# Shaping a nanobody against ribosome-binding factor A

A glutamate on a loop of ribosome-binding factor A, a bacterial protein that helps the small ribosomal subunit mature, sat where the starting nanobody's framework, CDR1 and CDR3 converged. All structures and binding effects described here were computed, and none has been tested by experiment.

Target sequence: MNGCSRVKRVGSLLRREISLVLRDRVKDPRVREVVVTGVDVSEDLRYARAYVSVMGSPQEQRDAIEGLNRASRFIRAELGRRLRIRRIPEIAFLRDTSFEYGAYIEELLRRVRGGG

Starting nanobody: DVQLVESGGGLVQPGGSLRLSCAASGFTSSDGAMGWFRQAPGKEREFIGAIRLSSGTTYYAVSEKGRFTISRDNSKNTLYLQMNSLRPEDTAVYYCAAQTRFNPITMNNERYWYWGQGTLVTVSS

The two are predicted to dock like this:
Amino acid sequence: MNGCSRVKRVGSLLRREISLVLRDRVKDPRVREVVVTGVDVSEDLRYARAYVSVMGSPQEQRDAIEGLNRASRFIRAELGRRLRIRRIPEIAFLRDTSFEYGAYIEELLRRVRGGG
Amino acid sequence: DVQLVESGGGLVQPGGSLRLSCAASGFTSSDGAMGWFRQAPGKEREFIGAIRLSSGTTYYAVSEKGRFTISRDNSKNTLYLQMNSLRPEDTAVYYCAAQTRFNPITMNNERYWYWGQGTLVTVSS
Repeated sequence: MNGCSRVKRVGSLLRREISLVLRDRVKDPRVREVVVTGVDVSEDLRYARAYVSVMGSPQEQRDAIEGLNRASRFIRAELGRRLRIRRIPEIAFLRDTSFEYGAYIEELLRRVRGGG
Repeated sequence: DVQLVESGGGLVQPGGSLRLSCAASGFTSSDGAMGWFRQAPGKEREFIGAIRLSSGTTYYAVSEKGRFTISRDNSKNTLYLQMNSLRPEDTAVYYCAAQTRFNPITMNNERYWYWGQGTLVTVSS
């Protein structure tokens, strides 16, 4: 099995399992309404980036990301108890900005159609 | 270890052309992407374009579509950027980057796991 398939499989597993840990084990109200939208892992599977969608004001979104990252070691420990994989990646949480890129792309397309 | 090494930068006159190369080693993901970004002094890093490794599909920033072409040598782990009709505002450090898993928002630099050290392109008279 090539490395791409393993990276994709571990990323999908982690997205699901992180979502469960956040629901079941993390009681901080700032992080209870986040949605994990994707997890990318490094080629060597030592590091993961978990992308989250956060509702609320910009300050509430920043607070949620900070809270998730403060809880990252706890979340990793919970994953270790749930999963029988040799090493749980170190996890960083980042805000999923996909919506902002989509709107930006649409605006650029409107602007360039007249000028090429 | 994954390593991306850019080459081909240099000084070129306005209207000229350059071809940049990015040699990738240790990167084996077949459903990832490779891309080009640039950063001019004092500015944020800017997306240029990317190629999805499994399909060969290319994606470009709209402003760069007509002048820049991304390609990849299928037999080598090498990404190319052909830049034509260069302008002084194209002066920047050009970076090669790679995603281990393809993300359709190809301009999102946080989704690129590996980065090269960059190659300087200067467009000046």

Numbering runs sequentially along each chain, without an antibody scheme. The glutamate was target E43. Beside it lay strands bearing target D40, V41, S42, Y47, R49 and Y51, which the binder's CDR3 covered while also reaching a helix at target Y101. Every swap was made in the binder, and each step was compared with the baseline, the best design up to that point.

## 1. G26K, S29K and E110L

In CDR1, G26 grazed target E43 and S29 hydrogen-bonded to it. In CDR3, E110 made backbone hydrogen bonds with target R49 and Y51 and rested against L94.

Predicted affinity fell sharply, and no reliable pose emerged. Lysines near a glutamate might seem attractive, but their length may have been hard to accommodate. The three swaps could not be judged separately, and the start remained the baseline.

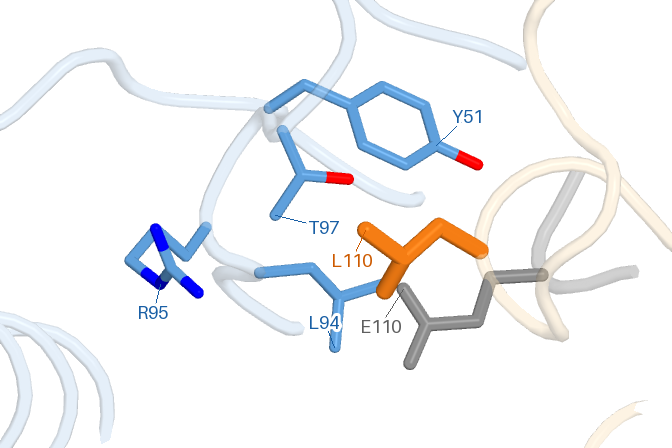
E110L is shown near target Y51, L94, R95 and T97, with the old side chain gray, the new one orange and target residues blue. Each close-up shows one of several predicted models, with close polar atoms joined by dashes; the description keeps to bonds found in a majority of the models.

## 2. F27N, S30N and R101Q

CDR1 residue F27 brushed target E43, while S30 hydrogen-bonded to target N2. R101, in CDR3, lay against target K8 and hydrogen-bonded to S12.

The three amides brought a large predicted loss and were dropped. The model could not place this variant with confidence. A phenylalanine at the start of CDR1 often supports the loop's fold, so the damage may have been partly internal.

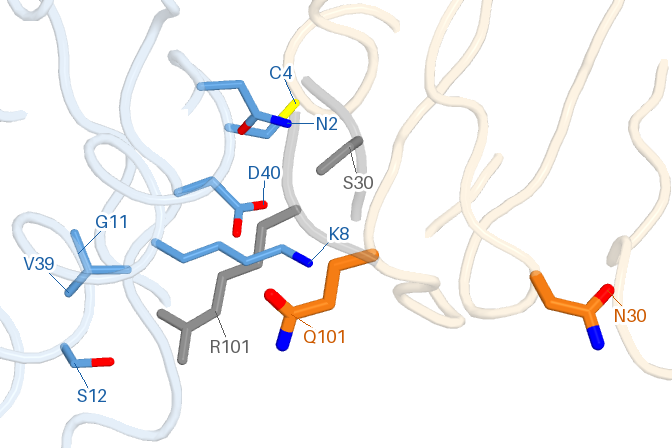
R101Q and S30N are shown with target N2, C4, K8, S12 and D40.

## 3. M107N, E110Q and W113F

All three swaps lay in CDR3. M107 touched target Y101, Y104 and I105, and E110 met target R49, Y51 and L94. W113 covered the target strands from D40 to S42 and from Y47 to R49.

Predicted affinity rose, making this the baseline. Q110 kept the backbone bonds, packed against target Y51, and added hydrogen bonds to the backbone of R95 and to both backbone and side chain of T97. F113 covered the same patch as tryptophan, whereas N107 retained only target Y101. Glutamine can donate hydrogen bonds where glutamate only accepts them, a plausible source of the gain, although no swap was isolated.

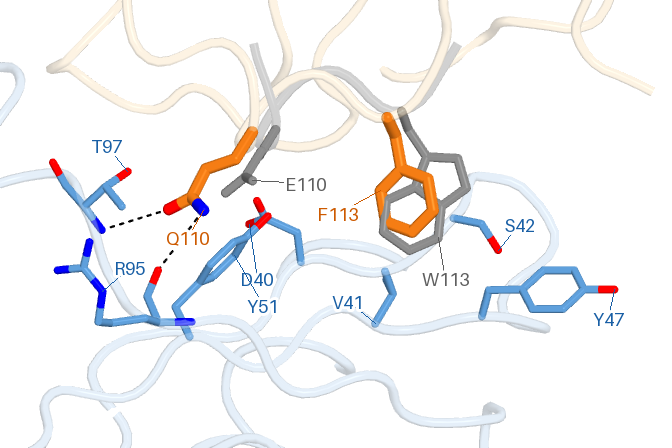
W113F and E110Q are shown with target D40, V41, S42, Y47, Y51, R95 and T97.

## 4. T100N

T100, in CDR3, hydrogen-bonded to the backbone of target V41 and sat against S42.

This swap alone caused a steep predicted loss, left no trustworthy pose, and was discarded. Both residues are polar, but asparagine carries its polar atoms farther out. The edge of the target strand probably suited the shorter reach and branched shape of threonine.

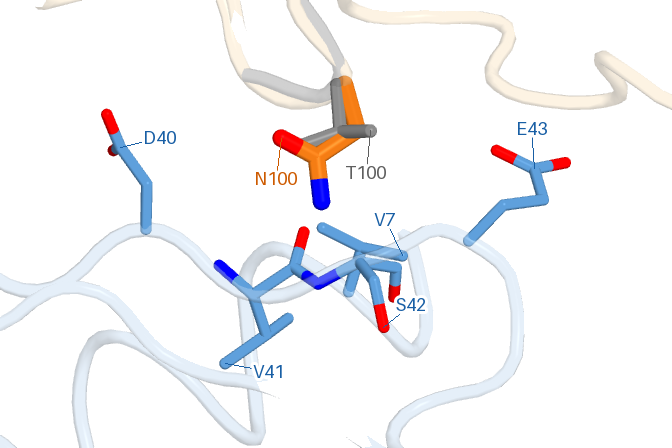
T100N is laid onto the earlier design's pose beside target V41, S42 and E43.

## 5. F27Y, T28K and R101D

In CDR1, F27 had only a glancing contact with target E43, whereas T28 held it through backbone and side-chain hydrogen bonds. Binder R101 still met target K8 and S12.

Predicted affinity dropped far below the baseline, which was kept. No dependable complex was available to inspect. Losing the threonine hydroxyl may have mattered, as may placing an aspartate in the neighborhood of target D40.

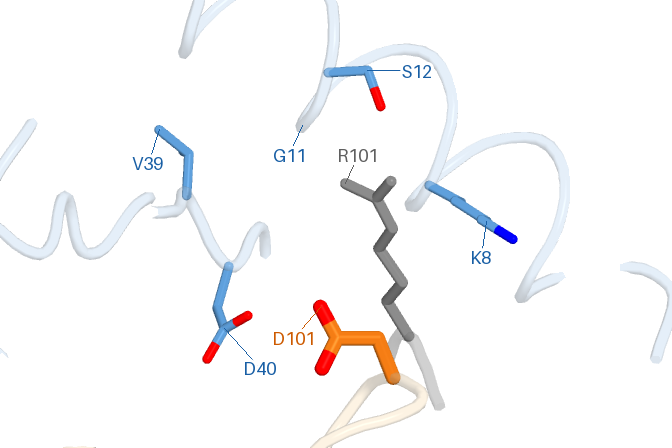
R101D is shown with target K8, G11, S12, V39 and D40.

## 6. S29R, D31R and F113W

S29 hydrogen-bonded to target E43, and its CDR1 neighbor D31 touched and hydrogen-bonded to target S5. F113 lay across the target strands.

A large predicted loss followed, with no convincing pose, so nothing was carried forward. Tryptophan had already fitted at position 113 in the start, which cast more suspicion on the arginines. They may have crowded CDR1 or been repelled by the target's basic first helix.

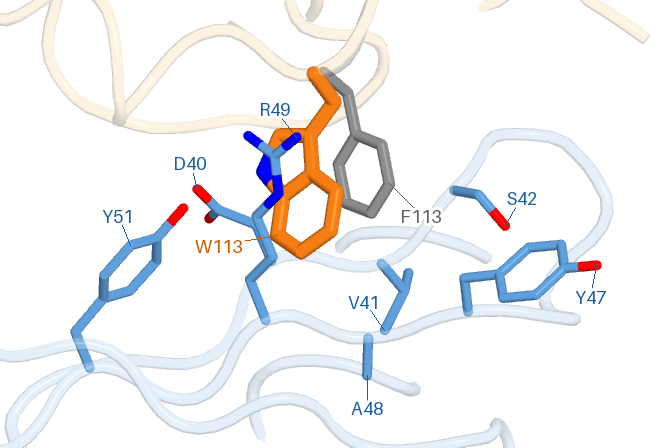
F113W is overlaid on the earlier design's pose among target D40, S42, Y47, R49 and Y51.

## 7. N107M

N107, in CDR3, rested against target Y101. This swap restored the starting methionine.

The result was a predicted gain and a new baseline. M107 touched the same tyrosine, so the contacts alone did not explain the difference. A flexible, nonpolar side chain probably suited the aromatic ring better than an amide did, suggesting that step 3 had succeeded despite M107N.

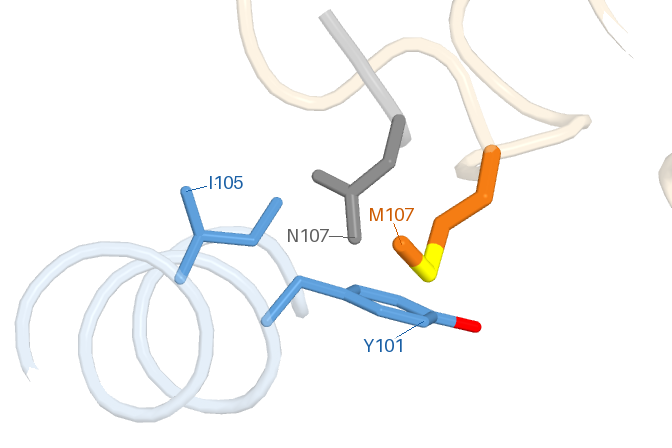
N107M is shown beside target Y101 and I105.

## 8. D31L, R101S and R111M

In this baseline, D31 had no lasting target contact and R101 leaned on target K8. R111, in CDR3, formed a salt bridge with target D40 and packed against Y51.

Predicted affinity fell heavily, and the swaps were rejected. The binding geometry was uncertain, but methionine cannot form a salt bridge. Losing that charge pair was therefore a reasonable explanation, though the other swaps may have contributed.

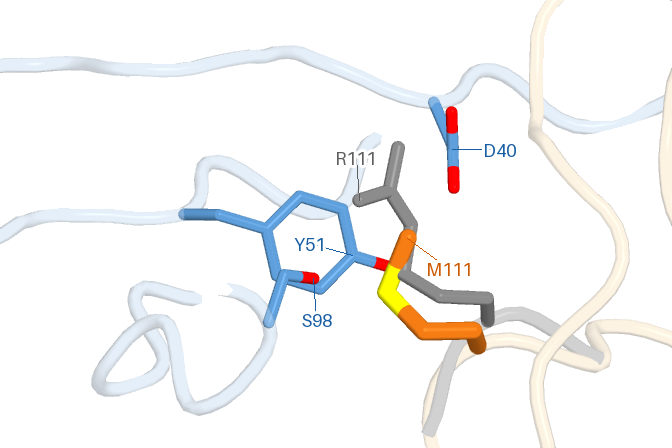
R111M is placed on the earlier design's pose near target D40, Y51 and S98.

## 9. T100N, I105Y and M107N

Within CDR3, T100 met target V41 and S42. Binder I105 packed against target S98, Y101 and I105, and binder M107 also touched that tyrosine.

The combination gave a large predicted loss and no credible pose, leaving the baseline unchanged. Steps 4 and 7 had already disfavored asparagine at positions 100 and 107, so little could be learned about I105Y itself.

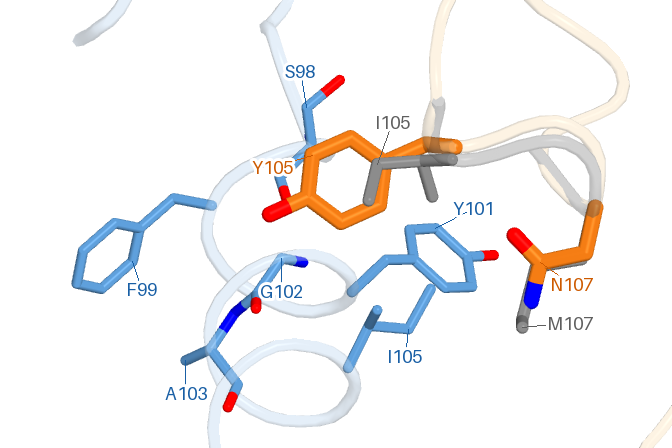
I105Y and M107N are laid onto the earlier design's pose near target S98, Y101, G102 and I105.

## 10. S29F

S29, in CDR1, engaged target E43 through backbone and side-chain hydrogen bonds.

With phenylalanine there, predicted affinity plunged, and serine was retained. The model found no reliable arrangement. The ring was probably too bulky for CDR1 to sit closely against target E43, a reading consistent with the losses in variants carrying lysine or arginine here.

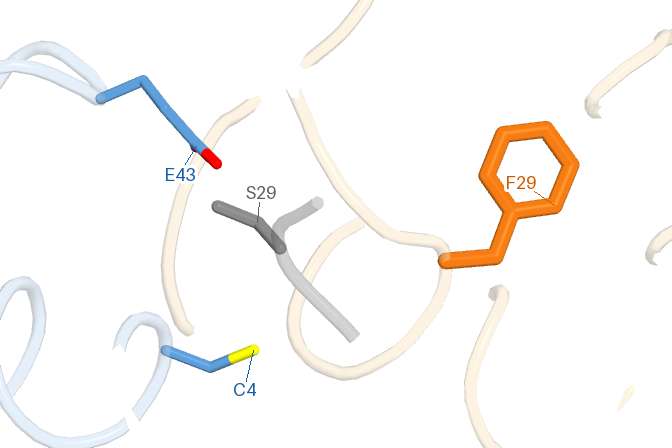
S29F is overlaid on the earlier design's pose beside target C4 and E43.

## 11. T100N

T100 still bonded to the backbone of target V41 and touched S42. The swap from step 4 was now made with methionine at binder position 107.

Again the predicted loss was large, the pose unresolved and the swap discarded. An improvement elsewhere in CDR3 apparently could not offset a poor fit at the strand edge.

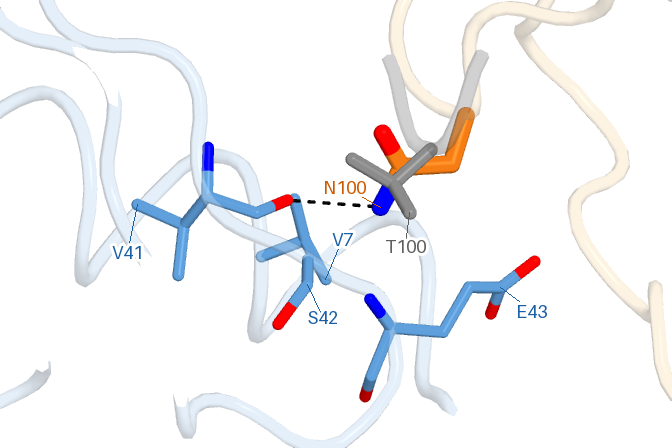
T100N is shown with target V7, V41, S42 and E43.

## 12. S29T, R101H and N109A

S29 hydrogen-bonded to target E43. In CDR3, R101 lay against target K8, while N109 had no consistent partner on the target.

Predicted affinity rose, and all three swaps entered the baseline. H101 hydrogen-bonded to the backbones of target V7 and V41 and packed against V7, D40 and V41. T29 kept only the backbone bond to target E43, A109 grazed target Y101, and binder D31 gained a contact with target K8. The compact histidine ring may have helped by bridging the target's helix and strand, but its share of the gain was not isolated.

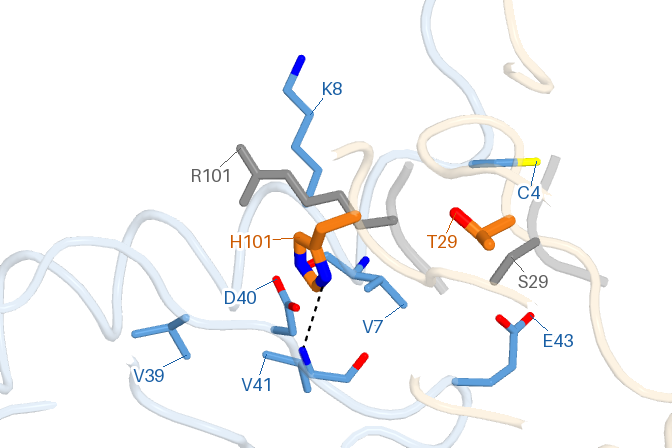
R101H and S29T are shown with target V7, K8, D40, V41 and E43.

## 13. T58W, M107V and F113Q

T58, in CDR2, made no regular contact with the target. M107 touched target Y101, and F113 covered target D40, V41, S42, Y47 and R49.

A severe predicted loss ruled this variant out, and it had no well-defined pose. Glutamine probably could not replace the broad face of an aromatic ring. The shorter valine or the bulky new tryptophan could also have been responsible.

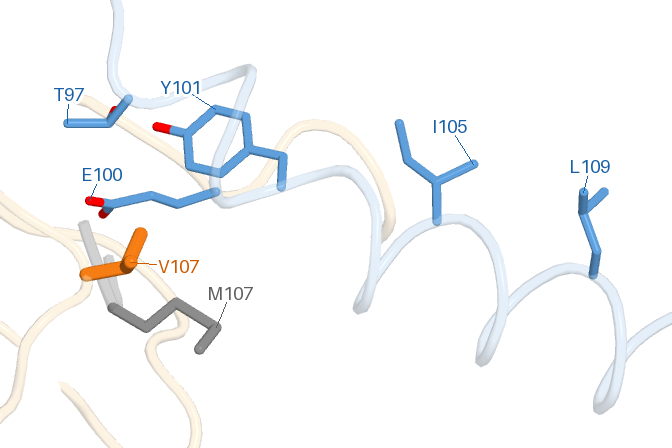
M107V is shown near target T97, E100, Y101, I105 and L109.

## 14. T29L, H101L and R111G

T29 made a backbone bond with target E43, H101 bridged target V7 and V41, and R111 paired with target D40 while touching Y51.

Predicted affinity fell a long way, so the baseline stood. No pose could be trusted. The swaps enlarged position 29 and removed both the histidine's polar atoms and the arginine's charge, any of which might have been costly.

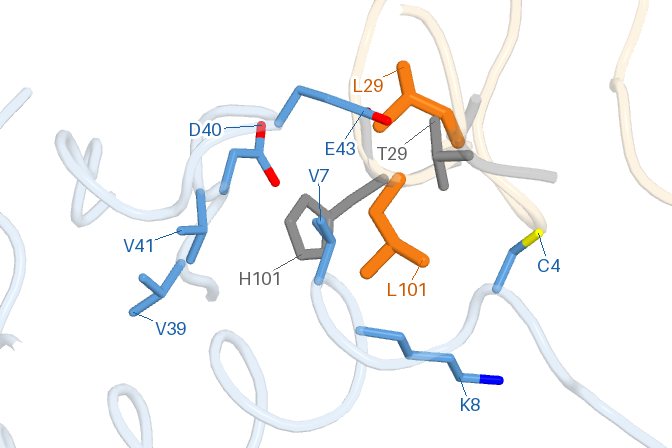
H101L and T29L are placed on the earlier design's pose near target V7, D40, V41 and E43.

## 15. T28E, S30G and H101L

T28 hydrogen-bonded to target E43, while S30 by now had no stable contact. H101 bonded to the backbones of target V7 and V41.

The predicted loss was large, and the variant was set aside. Here the binder settled in a shifted pose. E28 kept the backbone bond and touched target E43, but lost the side-chain bond. L101 touched only target K8, binder D31 lost its contact with that lysine, and G30 remained unengaged. Repulsion between the glutamates and loss of the histidine's bonds were both likely contributors.

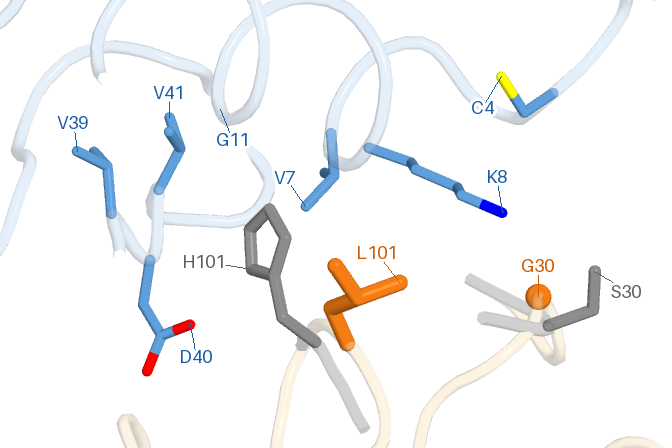
H101L and S30G are shown with target C4, V7, K8, D40 and V41.

## 16. T28L, H101D and R111L

T28 held target E43, H101 sat against target V7, D40 and V41, and R111 supplied the salt bridge to target D40.

Predicted affinity fell steeply, no secure pose emerged, and the swaps were not kept. Removing a positive charge while adding a negative one near target D40 was probably unfavorable, and leucine at position 28 offered no hydroxyl to target E43.

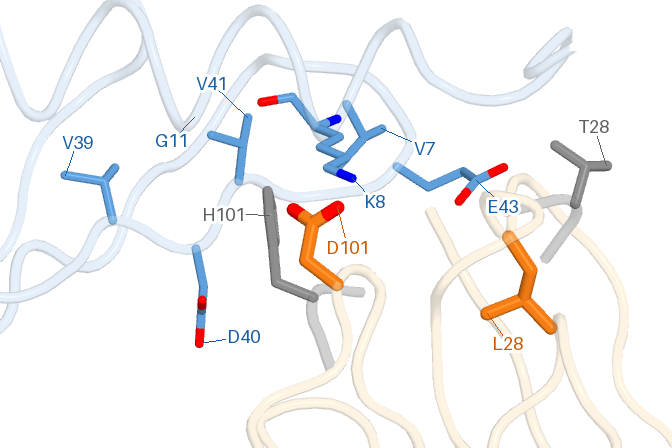
H101D and T28L are laid onto the earlier design's pose near target V7, K8, D40, V41 and E43.

## What the predictions favored

The best design came from step 12 and differed from the start by S29T, R101H, N109A, E110Q and W113F. Its predicted affinity was far higher than the start's, and its interface was modeled with confidence.

Final nanobody: DVQLVESGGGLVQPGGSLRLSCAASGFTTSDGAMGWFRQAPGKEREFIGAIRLSSGTTYYAVSEKGRFTISRDNSKNTLYLQMNSLRPEDTAVYYCAAQTHFNPITMNAQRYFYWGQGTLVTVSS

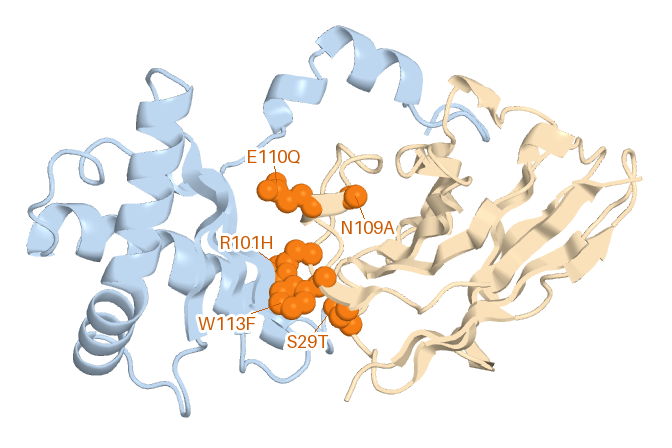
The final complex is shown with the target pale blue, the binder pale orange and the side chains that differ from the start as orange spheres.

Around target E43, the predictions favored small hydroxyl-bearing residues in CDR1: threonine at 28 and serine or threonine at 29. Along the target strands, they favored binder T100 at the V41 backbone, binder R111 opposite D40, and an aromatic ring at binder position 113. The best design also hydrogen-bonded to exposed target backbone through H101 and Q110, and set nonpolar I105 and M107 against target Y101.

Single swaps gave the firmest advice: avoid phenylalanine at binder position 29, keep threonine over asparagine at 100, and prefer methionine to asparagine at 107. Combined swaps argued more tentatively against long basic side chains in CDR1, new acids near target D40 or E43, leucine at binder position 101, and removal of the charge at 111 or the ring at 113.